Client: The target is a family 16 glycosylhydrolase from Acetobacteraceae.

Target sequence: MADSFYESFDNGAGQLTHHWAGNVDTSVKGQITLSGYSGVMERPWGSDSGHGYGQYYVTAKVEGNQVGPAALLWPSNDQWPGTELDFVEVLRDGTAYGTAHHGNNGYDWYEAKMFWDLDESQVHTYGINWQADRVSFSVDGRDAGTVWMDTKDAAHGGSNVVFGAMNKNDNTSITVYDMSYTPNGGDWWG

Starting binder: MKLSDVKSAEEAKEYIKEMFEKGLNGNFSSSNAILRRAYKIGLSKEEIKEIFAVYDELIDKLQR

A model of the two together, with the target as the first chain:
Amino acid sequence: MADSFYESFDNGAGQLTHHWAGNVDTSVKGQITLSGYSGVMERPWGSDSGHGYGQYYVTAKVEGNQVGPAALLWPSNDQWPGTELDFVEVLRDGTAYGTAHHGNNGYDWYEAKMFWDLDESQVHTYGINWQADRVSFSVDGRDAGTVWMDTKDAAHGGSNVVFGAMNKNDNTSITVYDMSYTPNGGDWWG
Amino acid sequence: MKLSDVKSAEEAKEYIKEMFEKGLNGNFSSSNAILRRAYKIGLSKEEIKEIFAVYDELIDKLQR
């Protein structure tokens, strides 16, 4: 049985132990902020690390109203193209969106779902439901679209994913307040 | 060229241009992978900014 995951950021970056780039501000209890060209994630040390199918959430705010910030699930084998599932990213015009990627013979296939009329500078909870045949996005508990794609988690011969955040712009930032995961058939008490 | 074959800032710029030519229509999600690769191959902060200047210029052209 796969384990649930919760990270509050009450103790710095917590379980996101791989601070691989730039500035990650952990000075405020209960949150982390990424700015400039920065990245942090759970350690992506193989297909069997990280988490499989199930329900993922990230509570975050995104500032700068332009391309740069991301909250995401990165392939746990650290191979790209691969399964990369993005809770929130921002277009040049400030429109927030979620993206599902998978690799196909070394090429990146992807599809995005636009979060129309969302003010991403406010705190929102972004959801990703990852299943073998689809990825469904949500914002604050409301359906935000489904990408139909076939993927395999580690239990089914593919790669799991790890939580992360990135920023790629001196004029943007992302602040993350928590991250959570519940596997399929998971115990809500556990 | 595959992202896993990129070993320099110049190759990263070539990769970015190739990906835009092949149709990053409506979505620019490869930027996360580009940053991750850039750090894995040890590019400097200056080199990372250079490659993202190319990325940003190409995004601007898509909106014009």
């Amino acid at each position: 049985m796969a384990d649930s995951f919760y990270e509050s950021f009450d103790n710095g970056a917590g379980q996101l132990t791989h601070h691989w780039a730039g500035n990650v501000d952990t000075s405020v209890k209960g949150q982390i902020t990424l700015s400039g060209y920065s990245g942090v994630m759970e350690r992506p040390w193989g297909s069997d690390s990280g988490h499989g199918y199930g329900q993922y959430y990230v509570t975050a705010k995104v500032e700068g109203n332009q391309v740069g910030p991301a909250a995401l699930l990165w392939p746990s084998n650290d191979q790209w193209p691969g399964t990369e599932l993005d809770f929130v990213e921002v277009l040049r015009d400030g429109t927030a969106y979620g993206t599902a990627h998978h690799g196909n013979n070394g090429y990146d296939w992807y599809e995005a779902k636009m979060f129309w009329d969302l003010d991403e500078s406010q705190v929102h909870t972004y959801g990703i439901n990852w299943q073998a045949d689809r990825v469904s996005f949500s914002v604050d508990g409301r359906d935000a679209g489904t990408v139909w794609m076939d993927t395999k988690d580690a239990a089914h011969g593919g790669s799991n994913v790890v939580f992360g955040a990135m920023n790629k712009n001196d004029n943007t930032s992302i602040t993350v307040y928590d991250m959570s995961y519940t596997p399929n058939g998971g115990d809500w008490w556990g | 060229m595959k992202l896993s074959d990129v070993k320099s800032a110049e190759e990263a710029k070539e990769y970015i241009k190739e990906m835009f030519e092949k149709g990053l229509n409506g979505n620019f999600s490869s930027s996360n992978a580009i940053l991750r690769r850039a750090y894995k191959i040890g590019l400097s902060k200056e080199e990372i900014k250079e490659i993202f200047a190319v990325y940003d210029e190409l995004i601007d052209k898509l909106q014009r």

Consultant: All structures and outcomes here are computed predictions, untested by experiment.

Client: The binder's Asn25 grazes target Tyr110, and its Ser31 rests against target Lys168. Would the N25W, S31W variant bind better or worse than the starting design?

Consultant: Far worse, by prediction. Trp25 still only grazes Tyr110, while Trp31 meets target Gly68, Pro69, Ala70, Met166 and Lys168. Binder Asn32 loses its hydrogen bond to Lys168 and gains one to target Asp86. The bulky ring may disturb its neighbor, though neither substitution is tested alone.

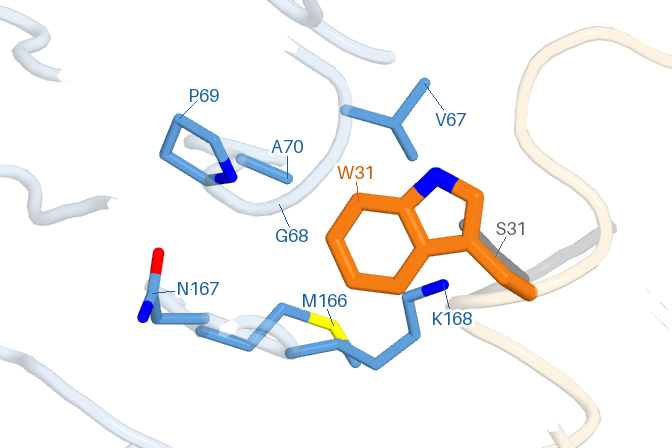
S31W beside target Gly68, Pro69, Ala70, Met166 and Lys168, with the old side chain gray, the new one orange and target residues blue. In every panel, a dashed line is a polar contact in that particular model; the description keeps to bonds found in a majority of the models.

Client: Binder Ala33, in helix 2, sits against target Trp74 and Trp80. What does A33L do to affinity?

Consultant: It sharply reduces predicted affinity. Leu33 keeps only Trp74, the binder shifts, and its Asn32 loses contact with target Leu72 and a hydrogen bond to Glu84. The space seems to fit a methyl group but not leucine.

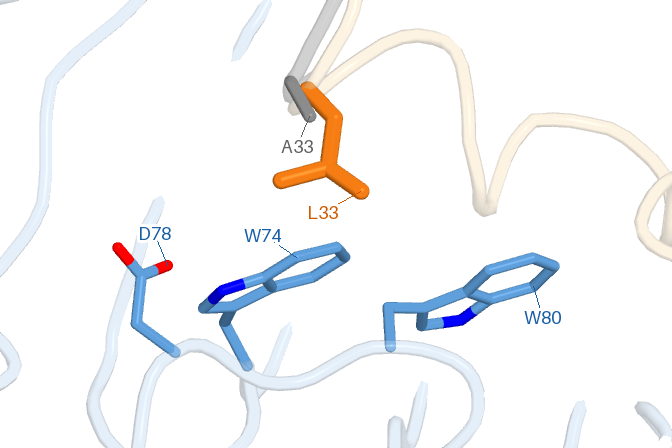
A33L near target Trp74, Asp78 and Trp80, with the old binder laid onto the new pose.

Client: Binder Arg36 hydrogen-bonds to target His18 and lies against Trp20, Met41 and Trp74. Both it and binder Lys40 form salt bridges with target Asp78. Is the R36I, K40L variant worse at binding than the running best?

Consultant: Yes, it is predicted to be worse. Ile36 touches target Met41, Leu72, Trp74 and Met166, and Leu40 reaches His18 and Trp20. This nonpolar packing probably cannot repay the lost hydrogen bond and salt bridges.

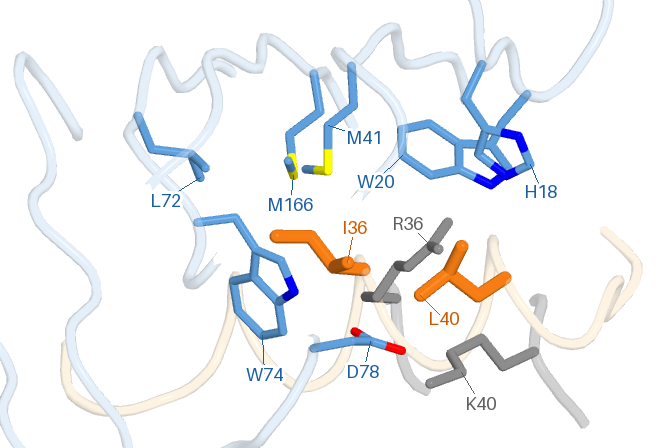
R36I and K40L among target His18, Trp20, Met41, Leu72, Trp74, Asp78 and Met166.

Client: Back at binder Ala33, against target Trp74 and Trp80, would A33S bind better or worse?

Consultant: Far worse in the prediction, which finds no reliable placement for the binder. There are no new contacts to interpret, but a hydroxyl may be costly to bury against those rings.

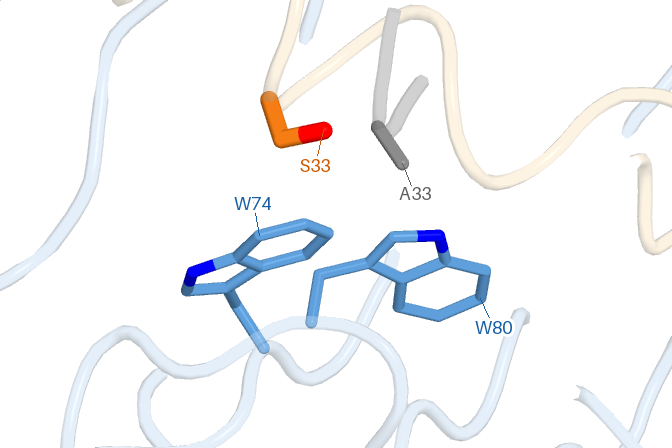
A33S with target Trp74 and Trp80.

Client: What does K40D do to affinity, given binder Lys40's salt bridge with target Asp78?

Consultant: Computed affinity falls steeply. Asp40 holds no lasting target contact. The substitution removes an attraction and likely adds repulsion between two carboxylates.

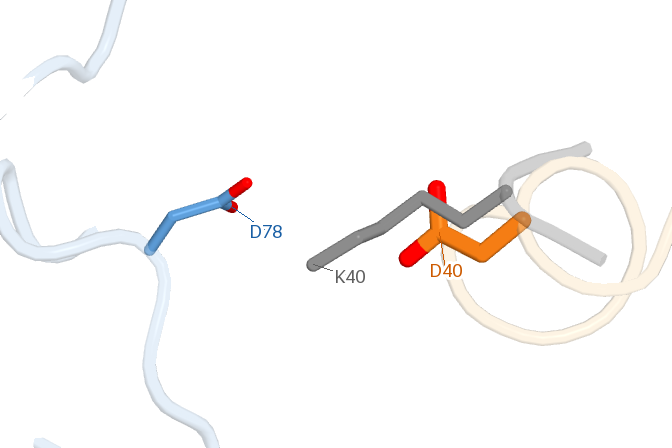
K40D with target Asp78.

Client: In a binder loop, Leu24 leans on target Tyr110, and Asn27 makes a backbone hydrogen bond to it. Is the L24F, N27Y variant worse than the running best?

Consultant: No, it is predicted to bind better, and it becomes the running best. Yet Phe24 has no stable target contact, and Tyr27 only brushes Tyr110. Binder Ala33 also loses target Trp74, and binder Tyr39 loses target Ala21 and Tyr37. The contacts don't explain the gain.

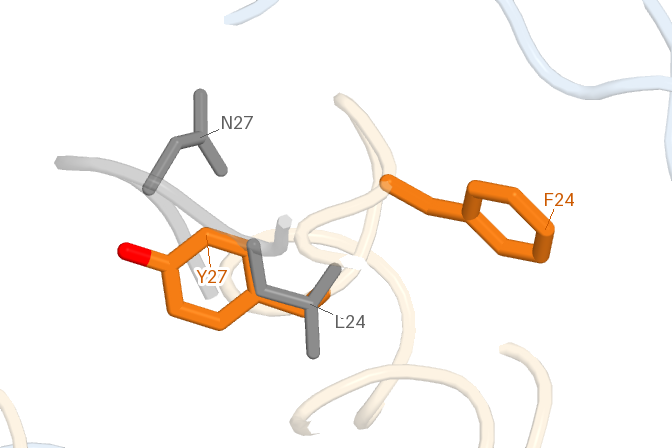
L24F and N27Y, with the old binder laid onto the new pose and no target residue close enough to draw.

Client: Binder Ser31 touches target Lys168. Would S31G bind better or worse than this new running best?

Consultant: Neither; modelled binding is about the same, so serine stays. Gly31 just skims Lys168, suggesting that the serine side chain contributes little.

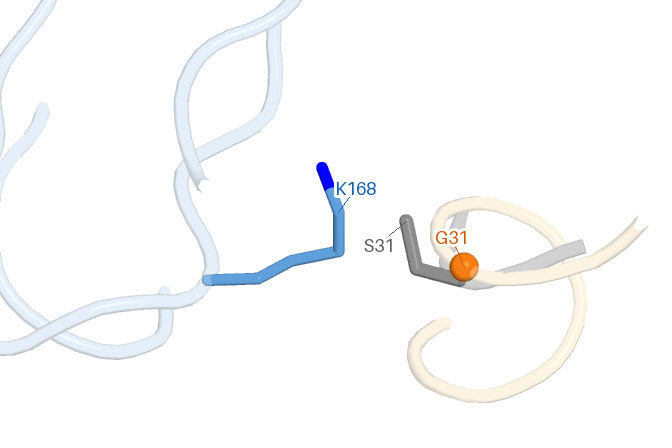
S31G with target Lys168.

Client: The binder's terminal Arg64 has no consistent target contact. What does R64K do to affinity?

Consultant: It leaves predicted affinity about where it is, and is not kept. Lys64 finds no partner either, as seems reasonable for a swap that preserves charge at the chain's end.

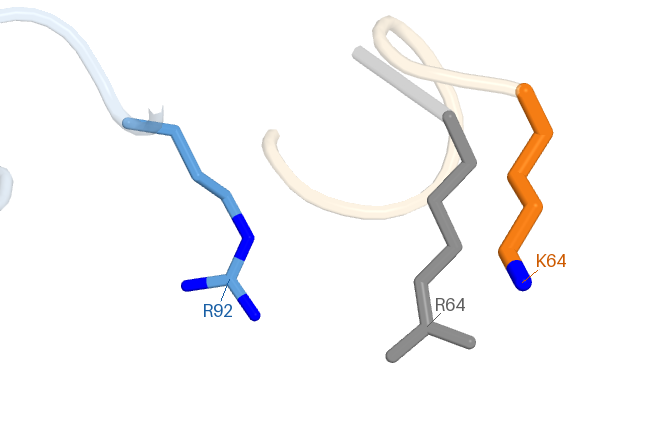
R64K with target Arg92.

Client: Binder Asp56, in helix 3, also lacks a regular target partner. Is D56E together with R64Q worse than the running best?

Consultant: No, computed binding is roughly equivalent, and neither is carried forward. Glu56 grazes target Lys168 and Asn169, while Gln64 stays unengaged. Binder Phe28 gains contacts with target Tyr97, Ala112 and Met114, so extra contacts need not mean improvement.

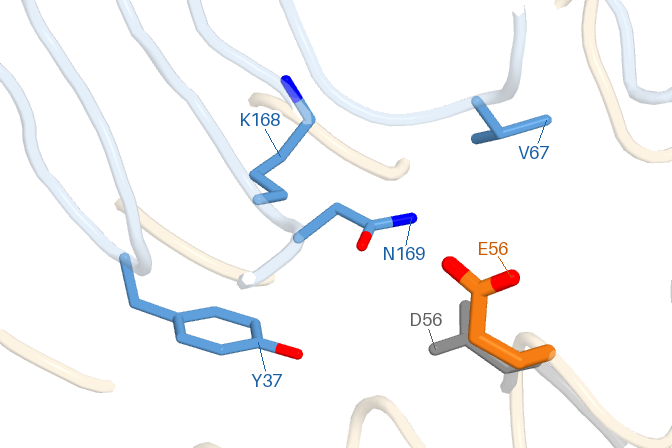
D56E near target Tyr37, Val67, Lys168 and Asn169.

Client: Binder Leu35 lies against target Trp20 and Lys168, and binder Phe52 against target Tyr37 and Lys168. Would the L35T, F52V variant bind better or worse?

Consultant: It is expected to bind far worse. Thr35 touches target Met166 and Lys168 but loses Trp20, and Val52 keeps only Tyr37. The smaller side chains probably leave this hydrophobic patch underfilled, though their effects can't be separated.

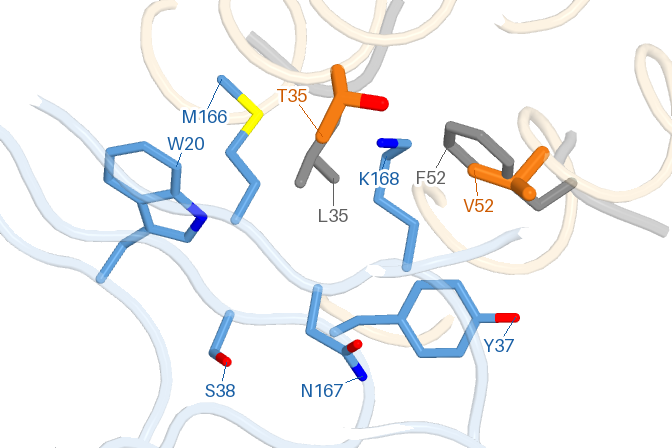
L35T and F52V near target Trp20, Tyr37, Met166 and Lys168.

Client: In the running best, Ser31 touches target Lys168 and Ala33 touches target Trp80. What do S31D and A33V together do to affinity?

Consultant: They greatly reduce predicted affinity, and no trustworthy pose emerges. Branched valine may fit the alanine site poorly, but the new aspartate could also be responsible.

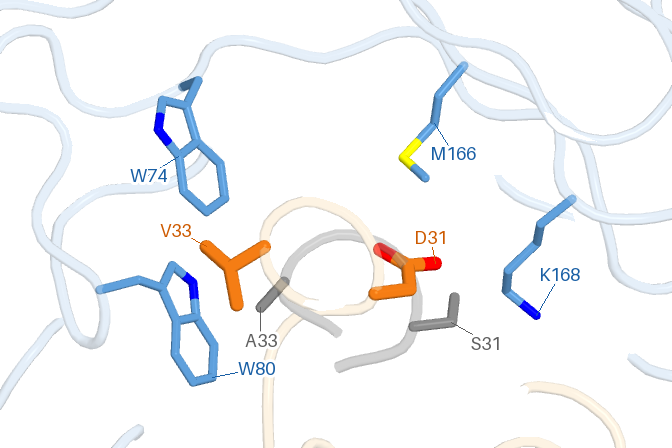
S31D and A33V with target Trp74, Trp80, Met166 and Lys168.

Client: The binder's loop residue Ser29 hydrogen-bonds to target His101 and contacts Tyr110. Is the S29L variant worse than the running best?

Consultant: No, predicted binding is better, and S29L joins the running best. Leu29 settles against target Trp80, and binder Ser30 gains a hydrogen bond to target Glu84. Leucine suits a broad indole ring, and the two new interactions plausibly outweigh those given up.

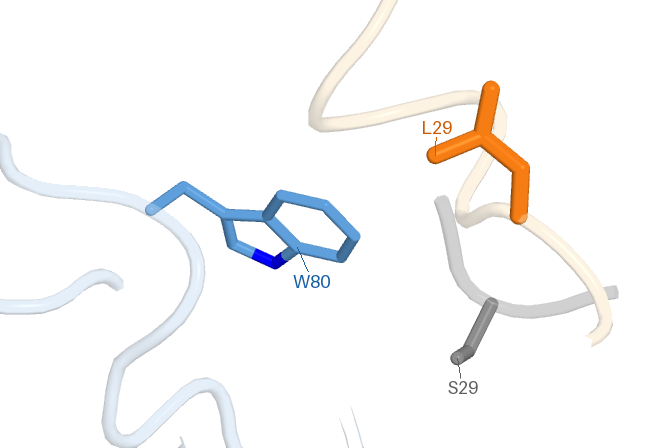
S29L with target Trp80, the old binder laid onto the new pose.

Client: Binder Lys49, in helix 3, rests on target Tyr37 and forms a salt bridge with Asp170. Would K49M bind better or worse?

Consultant: Worse, as modelled. Met49 keeps the Tyr37 contact but cannot pair with Asp170, which suggests that the charge matters here.

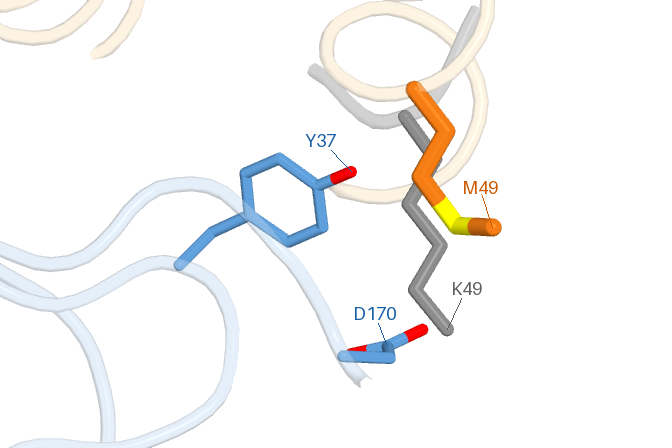
K49M with target Tyr37 and Asp170.

Client: Binder Tyr27 only brushes target Tyr110. What does Y27D do to affinity?

Consultant: It lowers computed affinity. Asp27 makes no persistent target contact. Losing so light a touch explains little, though a negative charge may be unwelcome near target Asp108.

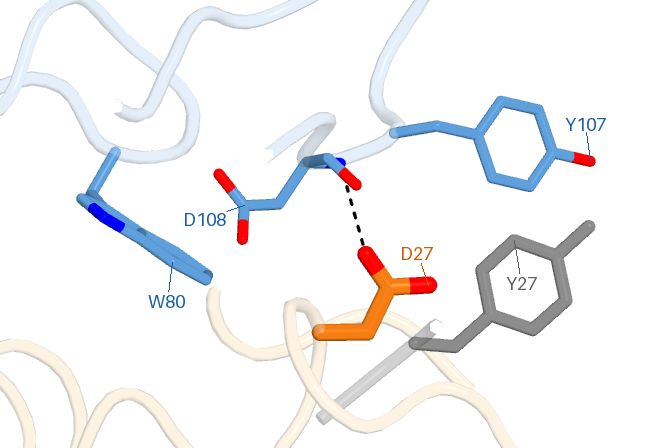
Y27D near target Trp80, Tyr107 and Asp108, with the old binder laid onto the new pose.

Client: Binder Tyr39, in helix 2, sits against target His18 and Trp20. Is the Y39F variant worse than the running best?

Consultant: Yes, its predicted binding is worse. Phe39 keeps Trp20 but trades His18 for target Ala21, and binder Lys40 loses a hydrogen bond to the backbone of target Asp78. The hydroxyl may help position this part of the helix.

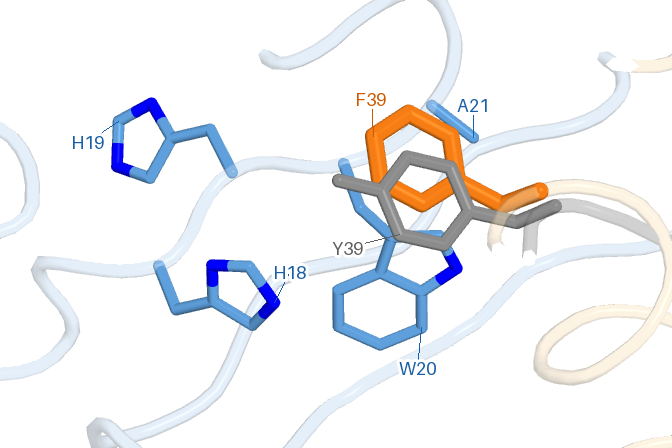
Y39F with target His18, His19, Trp20 and Ala21.

Client: Binder Ala33 now touches target Trp74 and Trp80, and binder Phe52 touches target Tyr37 and Lys168. Would the A33G, F52H variant bind better or worse?

Consultant: Far worse, by prediction. Gly33 scarcely reaches Trp74, His52 keeps only Lys168, and binder Lys40 loses some of its contact with target Asp78. Glycine may loosen the helix, and histidine is more polar than phenylalanine; either could contribute.

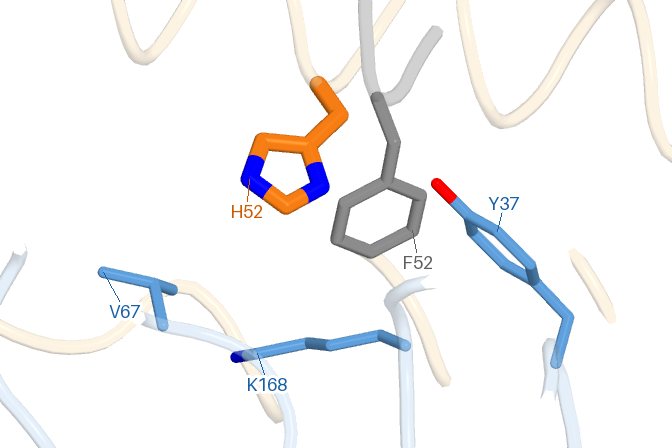
F52H near target Tyr37, Val67 and Lys168.

Client: Which design is best overall?

Consultant: The one carrying L24F, N27Y and S29L. It is predicted to bind better than the start, with a confidently modelled interface.

Final binder: MKLSDVKSAEEAKEYIKEMFEKGFNGYFLSSNAILRRAYKIGLSKEEIKEIFAVYDELIDKLQR

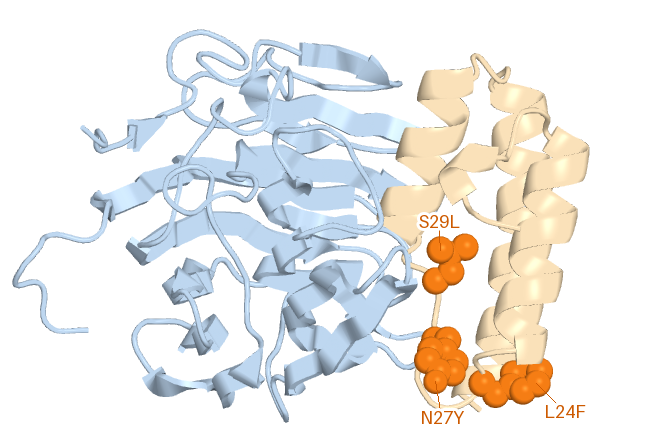
The final complex, with the target pale blue, the binder pale orange and side chains that differ from the start as orange spheres.

Client: What does this target want from a binder?

Consultant: The predictions favor keeping the contact face of helix 2. Binder Asn32, never substituted, hydrogen-bonds to target Glu84, Glu89 and Lys168. Position 33 favors alanine against target Trp74 and Trp80, with leucine and serine each faring far worse. Position 39 favors tyrosine over phenylalanine beside target His18 and Trp20.

They also favor positive binder side chains facing the target's acids: Lys40 at Asp78 and Lys49 at Asp170. Binder Arg36 appears to share that role at Asp78, while binder Leu35 and Phe52 supply hydrophobic bulk around target Trp20, Tyr37 and Lys168, though the evidence for these three comes from paired substitutions.

The predicted gains lie in the binder loop before helix 2: leucine at 29 against target Trp80, and the aromatic pair at 24 and 27, whose benefit remains unexplained. Position 64 tolerates the changes tried, and 31 accepts serine or glycine. The predictions argue against acids at 27 or 40, against trading salt bridges for nonpolar contact, and probably against bulk at 31.